# A nanobody against an archaeal SCP2 domain-containing protein

The target is an SCP2 domain-containing protein from a Candidatus Lokiarchaeota archaeon.

Target sequence: MEESEKQNLREMFYNTLDDLLKEKKRHPKFNKKLESLNVNVNLTLENIGDYEIIFKNGDYEILENERAEDAKLEITSTFENFFKYSSREINDIVALLTGKLKVKGKRHLFLLLKVGSLLKALPEKEVKNLTS

Starting nanobody, numbered sequentially along the chain: QVQLVESGGGLVQAGGSLRLSCAASGITVSEYVMAWYRQDPGKQRALVARILRNGIIQYDDSVKGRFTISRDNAKNTVHLQMNSLKPEDTAVYYCNAKGRTALDDYWGQGTQVTVSS

Here is the predicted structure of the unmutated complex.
């Protein structure tokens, strides 16, 4: 893959994740989860790039090409596998057992379940609740 | 041209205080993630404190309660107030500015902080 294509994918991923988290922040149920978090997350997309996601004070920030040295949750995946996880094609348990998400950190299963609900598309049930 | 200039380092006795300043030009500090890093001889730079674009502040555990990062948007400066200094705080301290992309990663030249026992 050419570097220009990788740069485009990094930008698209950043914008997609930011749009998703903005939507979660507006949703009452998921905003409550955001307000409960105080954690740094490292996310590596193999052959694409690194992201640090900071959850604190009911807000978030996404840093491209950055990693926290002592992040409590580290996720490594391919772009394709992360998309399957994020689109709810596979759930947290399947992702872990098949190695499609590689996860490290203290209490990483607990944190993945908590953070993961913010990194996945809204369930169909919750989409109906936002649209009439 | 982006330039970050640190000042305020020096020699101080344990228990003392120093205030580091980072004057920025070529960028607006509120649009960047502003940080202080330290470097010990032979080691990689380590994060000490940062203030994110949305105002979130984070500290390394070893300095929580002793150091305070602040941003002065009117003067386009960032500060690190260092209280209750210990000999292990001795290092070169660097100002860093990170924008949205990997190309927006700027460093100052560093300022020496030496804490004697």
């Amino acid at each position: 893959m050419e570097e220009s294509e990788k740069q485009n994918l990094r930008e698209m991923f950043y914008n997609t994740l930011d749009d998703l988290l903005k939507e979660k922040k507006r949703h009452p149920k998921f905003n409550k989860k955001l307000e409960s978090l105080n954690v740094n997350v490292n996310l590596t997309l193999e052959n694409i790039g690194d992201y640090e996601i900071i959850f604190k004070n009911g807000d978030y920030e996404i840093l491209e090409n950055e990693r926290a040295e002592d992040a409590k949750l580290e996720i490594t995946s391919t772009f394709e596998n992360f998309f399957k996880y994020s689109s709810r094609e596979i759930n947290d348990i399947v992702a872990l057992l098949t190695g499609k998400l590689k996860v490290k950190g203290k209490r990483h299963l607990f944190l993945l379940l908590k953070v993961g609900s913010l990194l996945k598309a809204l369930p169909e049930k919750e989409v109906k609740n936002l649209t009439s | 041209q982006v330039q970050l200039v640190e000042s305020g380092g020096g020699l101080v006795q344990a228990g003392g205080s120093l205030r580091l300043s980072c004057a920025a030009s070529g960028i607006t500090v509120s649009e960047y993630v502003m940080a202080w890093y330290r470097q010990d001889p032979g080691k990689q730079r380590a994060l000490v404190a940062r203030i994110l674009r949305n105002g979130i502040i984070q500290y390394d555990d070893s300095v929580k309660g002793r150091f305070t990062i602040s941003r002065d948007n009117a003067k386009n400066t960032v500060h690190l107030q260092m209280n209750s200094l210990k000999p292990e705080d001795t290092a070169v301290y660097y100002c860093n500015a990170k924008g949205r992309t990997a190309l927006d990663d700027y460093w100052g030249q560093g300022t020496q902080v030496t804490v004697s026992s």

All structures and binding effects here are model predictions, and experiments might show otherwise.

## CDR1 and CDR2 along the target's strands

The candidate V33->T/I57->R ranks worse than the starting design. Binder V33, in CDR1, only grazes target E61 and L63, while binder I57, in CDR2, hydrogen-bonds through its backbone to target K56. The mutated nanobody has no reliable pose, and neither mutation can be singled out.

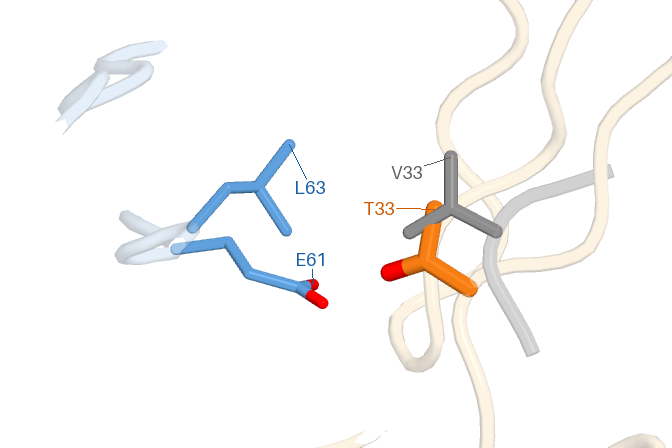
V33->T near target E61 and L63, with the old side chain in gray, the new one in orange and target residues in blue. Only one of the repeated predictions is pictured each time, with dashes for its possible hydrogen bonds; some don't hold up in repeat predictions, and the text doesn't count them.

R50->L/N54->K, both in CDR2, is predicted to be very harmful. Binder R50 forms a salt bridge with target E52, and binder N54 makes backbone-mediated hydrogen bonds with target Y60 and E61. The binding mode becomes uncertain, perhaps because leucine has no charge and lysine cannot mimic a short amide.

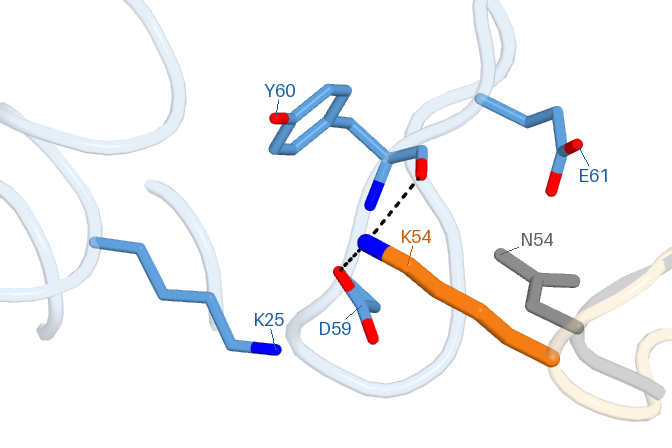
N54->K with target K25, D59, Y60 and E61.

With L52->F/N54->P, the nanobody ranks far worse. Binder L52 originally lies against target I54 and E61. Phenylalanine needs more room there, and proline lacks both asparagine's amide and a backbone NH. Either could explain why no convincing complex emerges.

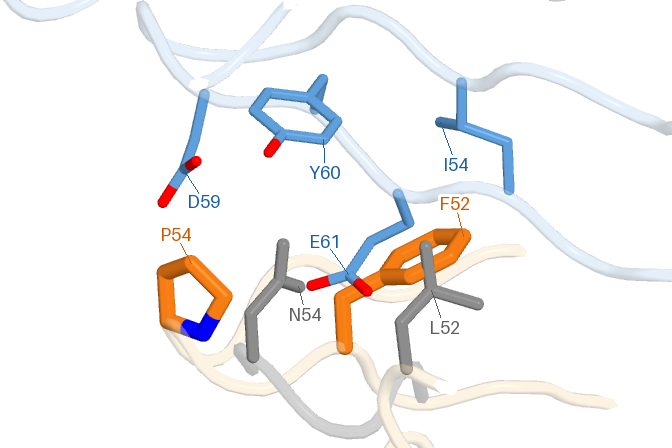
L52->F/N54->P with target I54, D59, Y60 and E61.

R50->M alone is predicted to be harmful. Methionine keeps a long, flexible side chain but cannot form the salt bridge with target E52, and the pose is no longer dependable. This suggests that length cannot stand in for arginine's charged head.

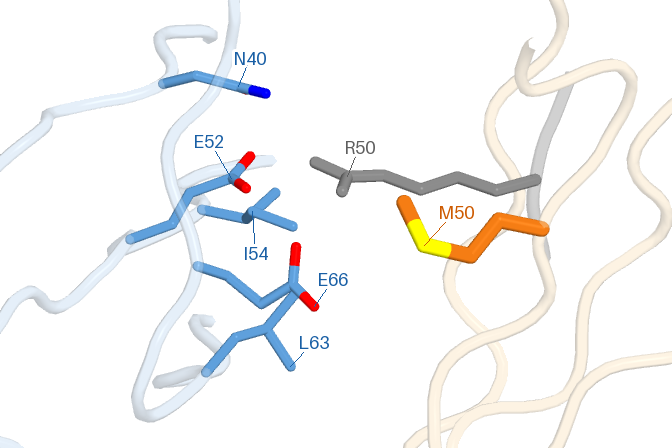
R50->M with target N40, E52, I54, L63 and E66.

## CDR2 and the helix-facing side of CDR3

The candidate R50->K/R100->Q ranks far worse. Binder R100, in CDR3, rests on Y14 and hydrogen-bonds to N15 in a target helix. Glutamine is shorter and neutral, while lysine at binder position 50 keeps the charge but has less reach toward target E52. With the pose unresolved, the two effects cannot be separated.

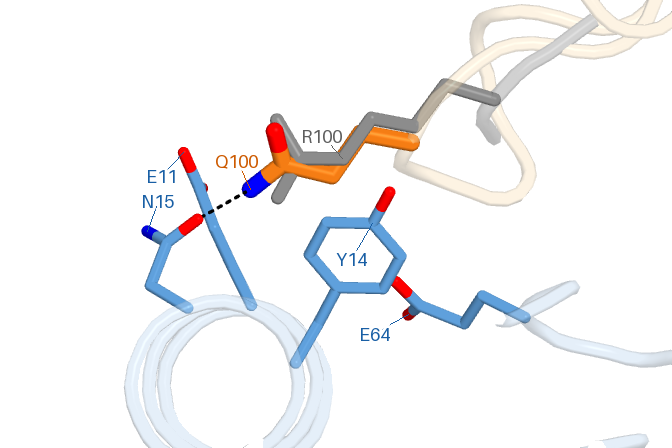
R100->Q with target E11, Y14, N15 and E64.

Q58->L is predicted to be helpful and joins the best design so far. This CDR2 position trades a hydrogen bond to target N40 for packing against target I54 and K56. Covering the isoleucine and the lysine's hydrocarbon stem plausibly outweighs the lost polar contact.

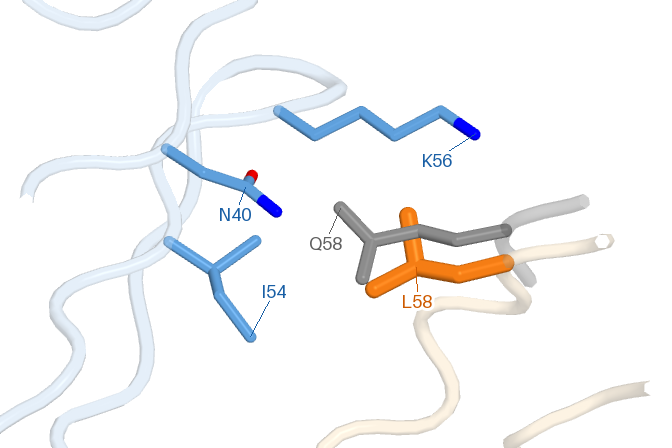
Q58->L with target N40, I54 and K56.

Against that design, R53->K/R100->I ranks far worse. Binder R53 engages target E61 through packing, a salt bridge and a backbone hydrogen bond, and also bonds to the backbone of target I62. Lysine offers fewer donors for this network, and isoleucine cannot replace binder R100's hydrogen bond to target N15. No trustworthy pose remains.

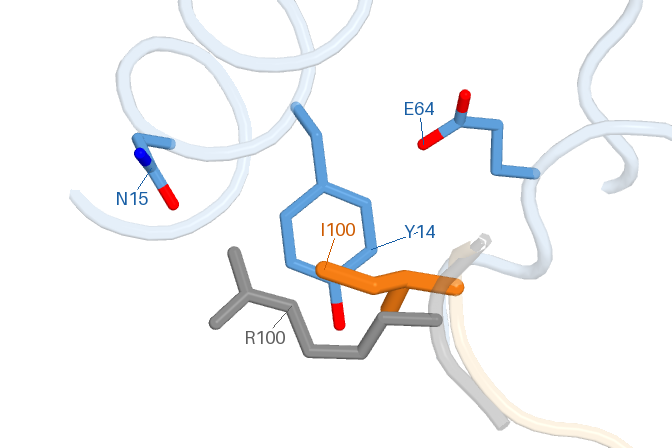
R100->I laid onto the earlier design's pose, with target Y14, N15 and E64.

I56->Y is predicted to be very harmful. Binder I56, in CDR2, sits against target K56 and D59, whereas the tyrosine version cannot be placed with confidence. A large ring may fit poorly where a compact, branched side chain lies on the strands.

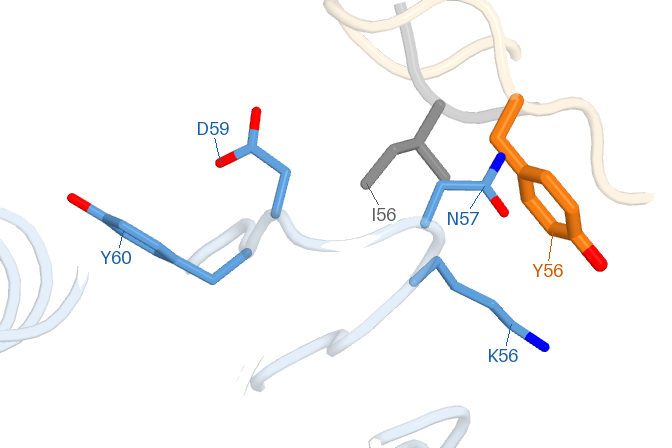
I56->Y with target K56, N57, D59 and Y60.

The pair L58->G/R100->Y also ranks far worse, with no well-defined complex. Glycine removes the binder side chain that covers target I54 and K56. Tyrosine replaces the flexible arginine beside target Y14 and N15 with a stiff ring. Either change may contribute.

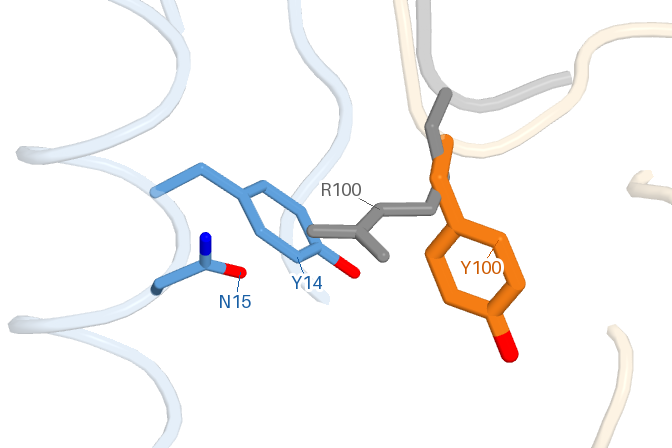
R100->Y with target Y14 and N15.

## The CDR3 tip and the CDR2 flank

T101->F ranks better and is carried forward. Binder T101 has no persistent target contact, and the phenylalanine only brushes Q7 and E11 on the target helix. Elsewhere, binder R100 gains a salt bridge with target E64, while binder L58 loses its packing on target K56. The ring's light contacts hardly explain the gain, so it may act by repositioning CDR3.

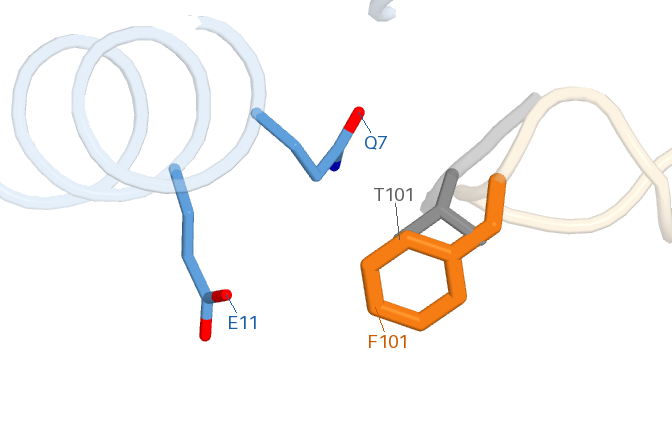
T101->F with target Q7 and E11.

Combining R53->F/F101->T is predicted to be very harmful. The second mutation undoes the preceding gain, and the first removes the arginine that pairs with target E61 and bonds to the backbone of target I62. Both probably matter, though the pose is too uncertain to show how.

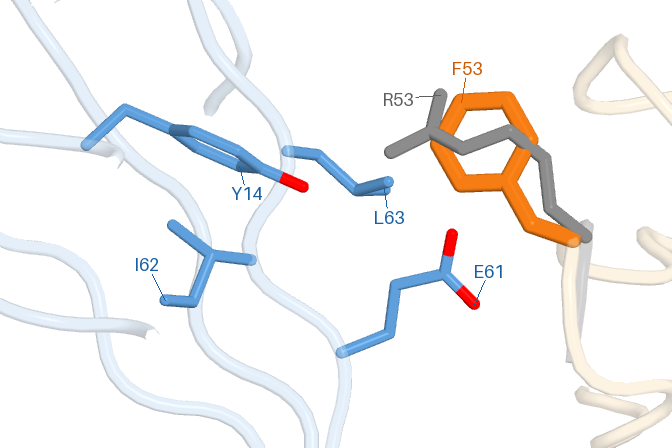
R53->F laid onto the earlier design's pose, with target Y14, E61, I62 and L63.

L58->E/L103->P ranks better, giving a new best design so far. Binder E58 still packs on target I54 and restores the hydrogen bond to target N40, although it lies near the like charge of target E52. Binder position 103 makes no lasting contact before or after, but proline may stiffen CDR3. Binder R53 gains a hydrogen bond to target Y14 and binder F101 now packs on that tyrosine, while binder R100 loses its salt bridge with target E64. The credit belongs to the pair.

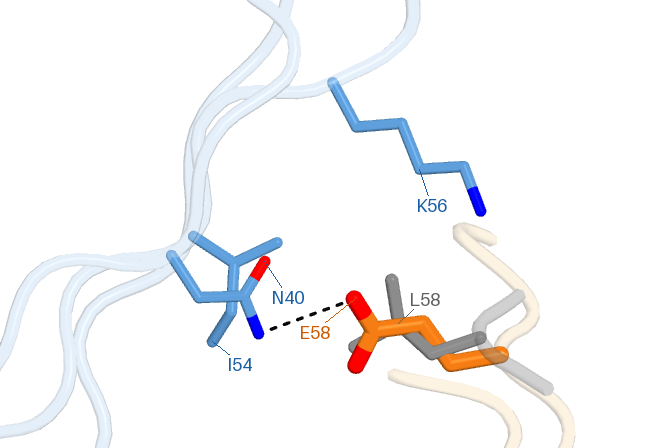
L58->E with target N40, I54 and K56.

F101->T/A102->G ranks far worse. Binder F101 by now lies against target E11, Y14 and E64, whereas threonine merely skims that last residue. Glycine gives up binder A102's faint contacts with target Q7 and E64, and binder R53 loses its backbone hydrogen bond to target E61. The smaller side chains appear to leave too much of this surface uncovered.

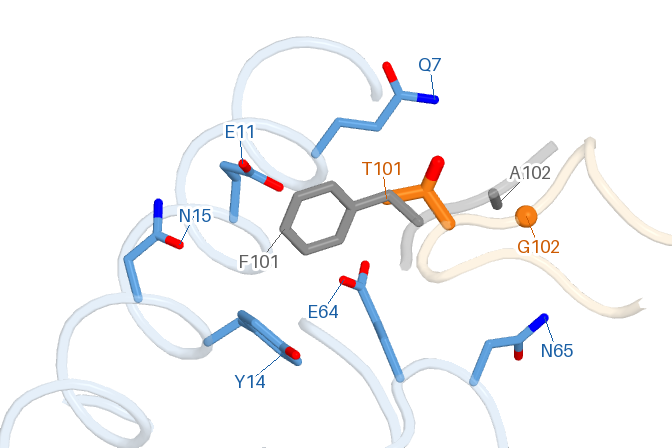
F101->T/A102->G with target Q7, E11, Y14, N15, E64 and N65.

## CDR2 at the strand edge

The mutations L52->D/I57->L are predicted to be very harmful, and they leave the pose in doubt. Aspartate replaces the leucine lying on target I54 and E61, bringing a negative charge beside a hydrophobic residue and an acid. It is the likelier cause, since binder I57 contacts target K56 through its backbone, but it is not tested alone.

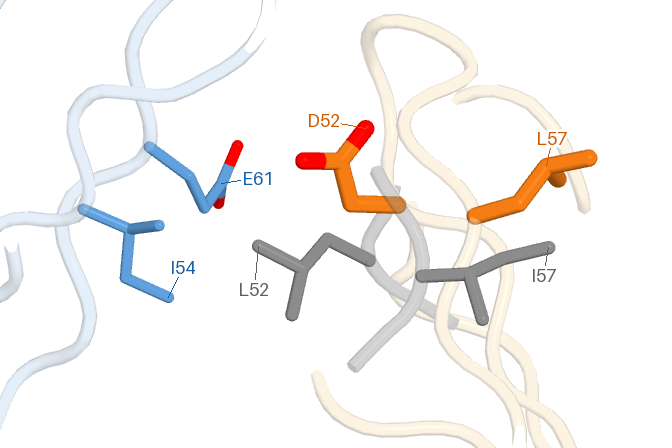
L52->D/I57->L with target I54 and E61.

I56->D ranks worse. Binder I56 packs on target I54, K56 and D59. Of these, aspartate keeps only target K56, while adding packing and a hydrogen bond with target N57. Binder V33 and A102 gain some packing, but binder R53 and N54 lose backbone-mediated hydrogen bonds to target Y60, E61 and I62. Together with the tyrosine result, this suggests that a compact nonpolar residue helps keep CDR2 aligned.

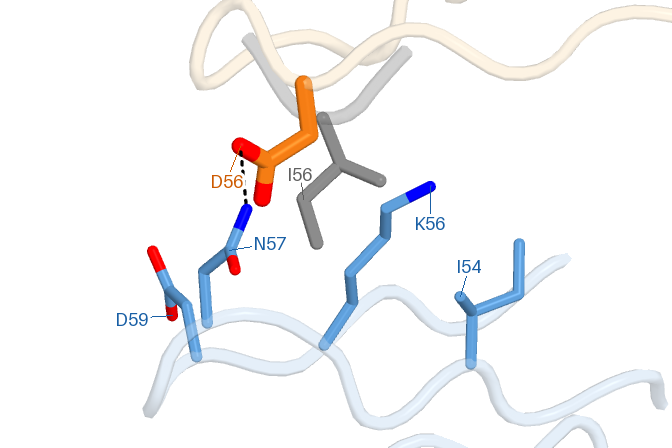
I56->D with target I54, K56, N57 and D59.

The candidate R53->F/N54->I is predicted to be harmful. Both positions keep their backbone hydrogen bonds to target E61, with binder F53 packing on target L63 and binder I54 on target D59 and E61. Lost are the salt bridge to target E61 and the pair's side-chain hydrogen bonds to target Y14, Y60, E61 and I62. Nonpolar packing seems a poor substitute, even with new hydrogen bonds from CDR3.

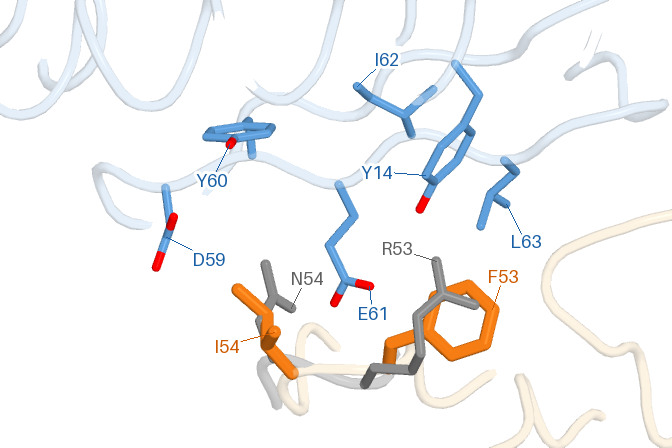
R53->F/N54->I with target Y14, D59, Y60, E61, I62 and L63.

## CDR3 between the target's helix and loop

A102->H/D105->Q is predicted to be helpful, and both mutations are kept. Where alanine makes only glancing contact, binder H102 hydrogen-bonds to target Q7 and E64, adds a backbone bond to the latter, and packs on target R10, E64 and N65. Binder K98 trades packing on target E66 for a hydrogen bond to the backbone of target N65. Binder position 105 stays out of steady contact, so histidine is the likelier source of the gain, though removing a negative charge could also help.

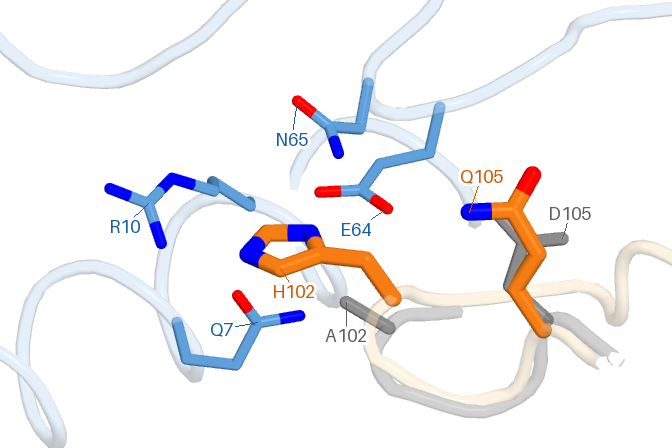
A102->H/D105->Q with target Q7, R10, E64 and N65.

I57->L/K98->R ranks worse than the best design so far. Binder L57 retains the backbone hydrogen bond to target K56. Binder R98 keeps the salt bridge with target E66 but loses lysine's hydrogen bonds to the backbone of target E64 and N65. Lysine's compact ammonium group may fit this loop better, although the leucine could also play a part.

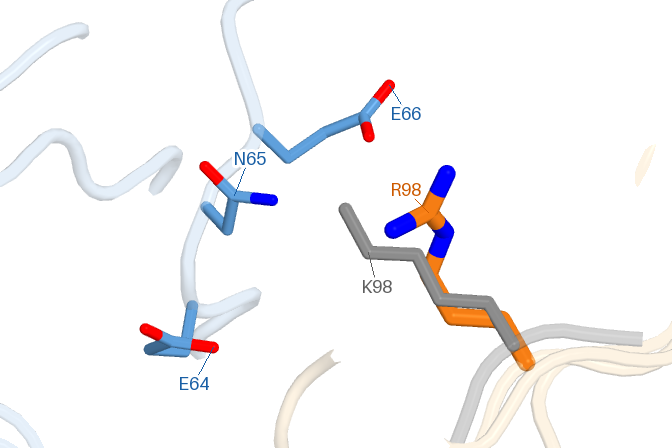
K98->R with target E64, N65 and E66.

## The whole interface

The best design overall carries Q58->E/T101->F/A102->H/L103->P/D105->Q. It ranks far better than the start, and its interface is predicted with confidence.

Final nanobody: QVQLVESGGGLVQAGGSLRLSCAASGITVSEYVMAWYRQDPGKQRALVARILRNGIIEYDDSVKGRFTISRDNAKNTVHLQMNSLKPEDTAVYYCNAKGRFHPDQYWGQGTQVTVSS

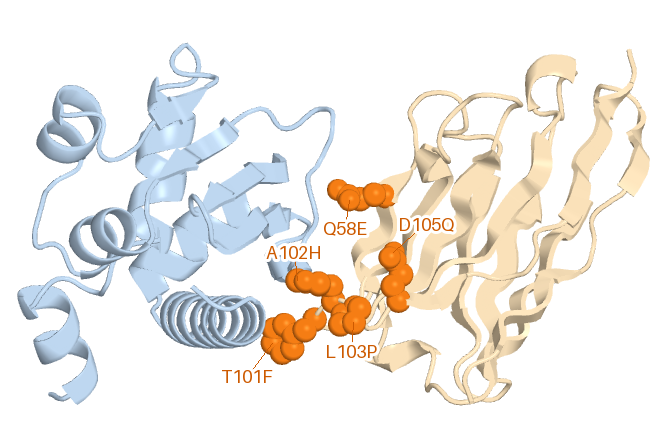
The final complex, with the target in pale blue, the binder in pale orange and side chains that differ from the start as orange spheres.

Along the target's strands, the predictions favor arginines at binder positions 50 and 53, paired with target E52 and E61. Binder N54 supplies a small polar side chain, and the backbone of binder positions 53, 54 and 57 bonds to target E61 and K56. Aliphatic side chains at binder positions 52 and 56 cover target I54, as does leucine or glutamate at position 58.

In CDR3, the predictions favor an aromatic ring at position 101 against target E11 and Y14, and histidine at 102 bridging target Q7 and E64. Binder K98 serves the target's E64–E66 stretch, and binder R100 lies on target Y14, although its replacements are tested only alongside other mutations.

The changes to avoid, on these predictions, are removing the CDR2 arginines, replacing binder N54, putting acids or large rings at binder positions 52 and 56, and shrinking the CDR3 tip. Several of these cautions rest on paired mutations, with the most direct evidence at binder positions 50 and 56.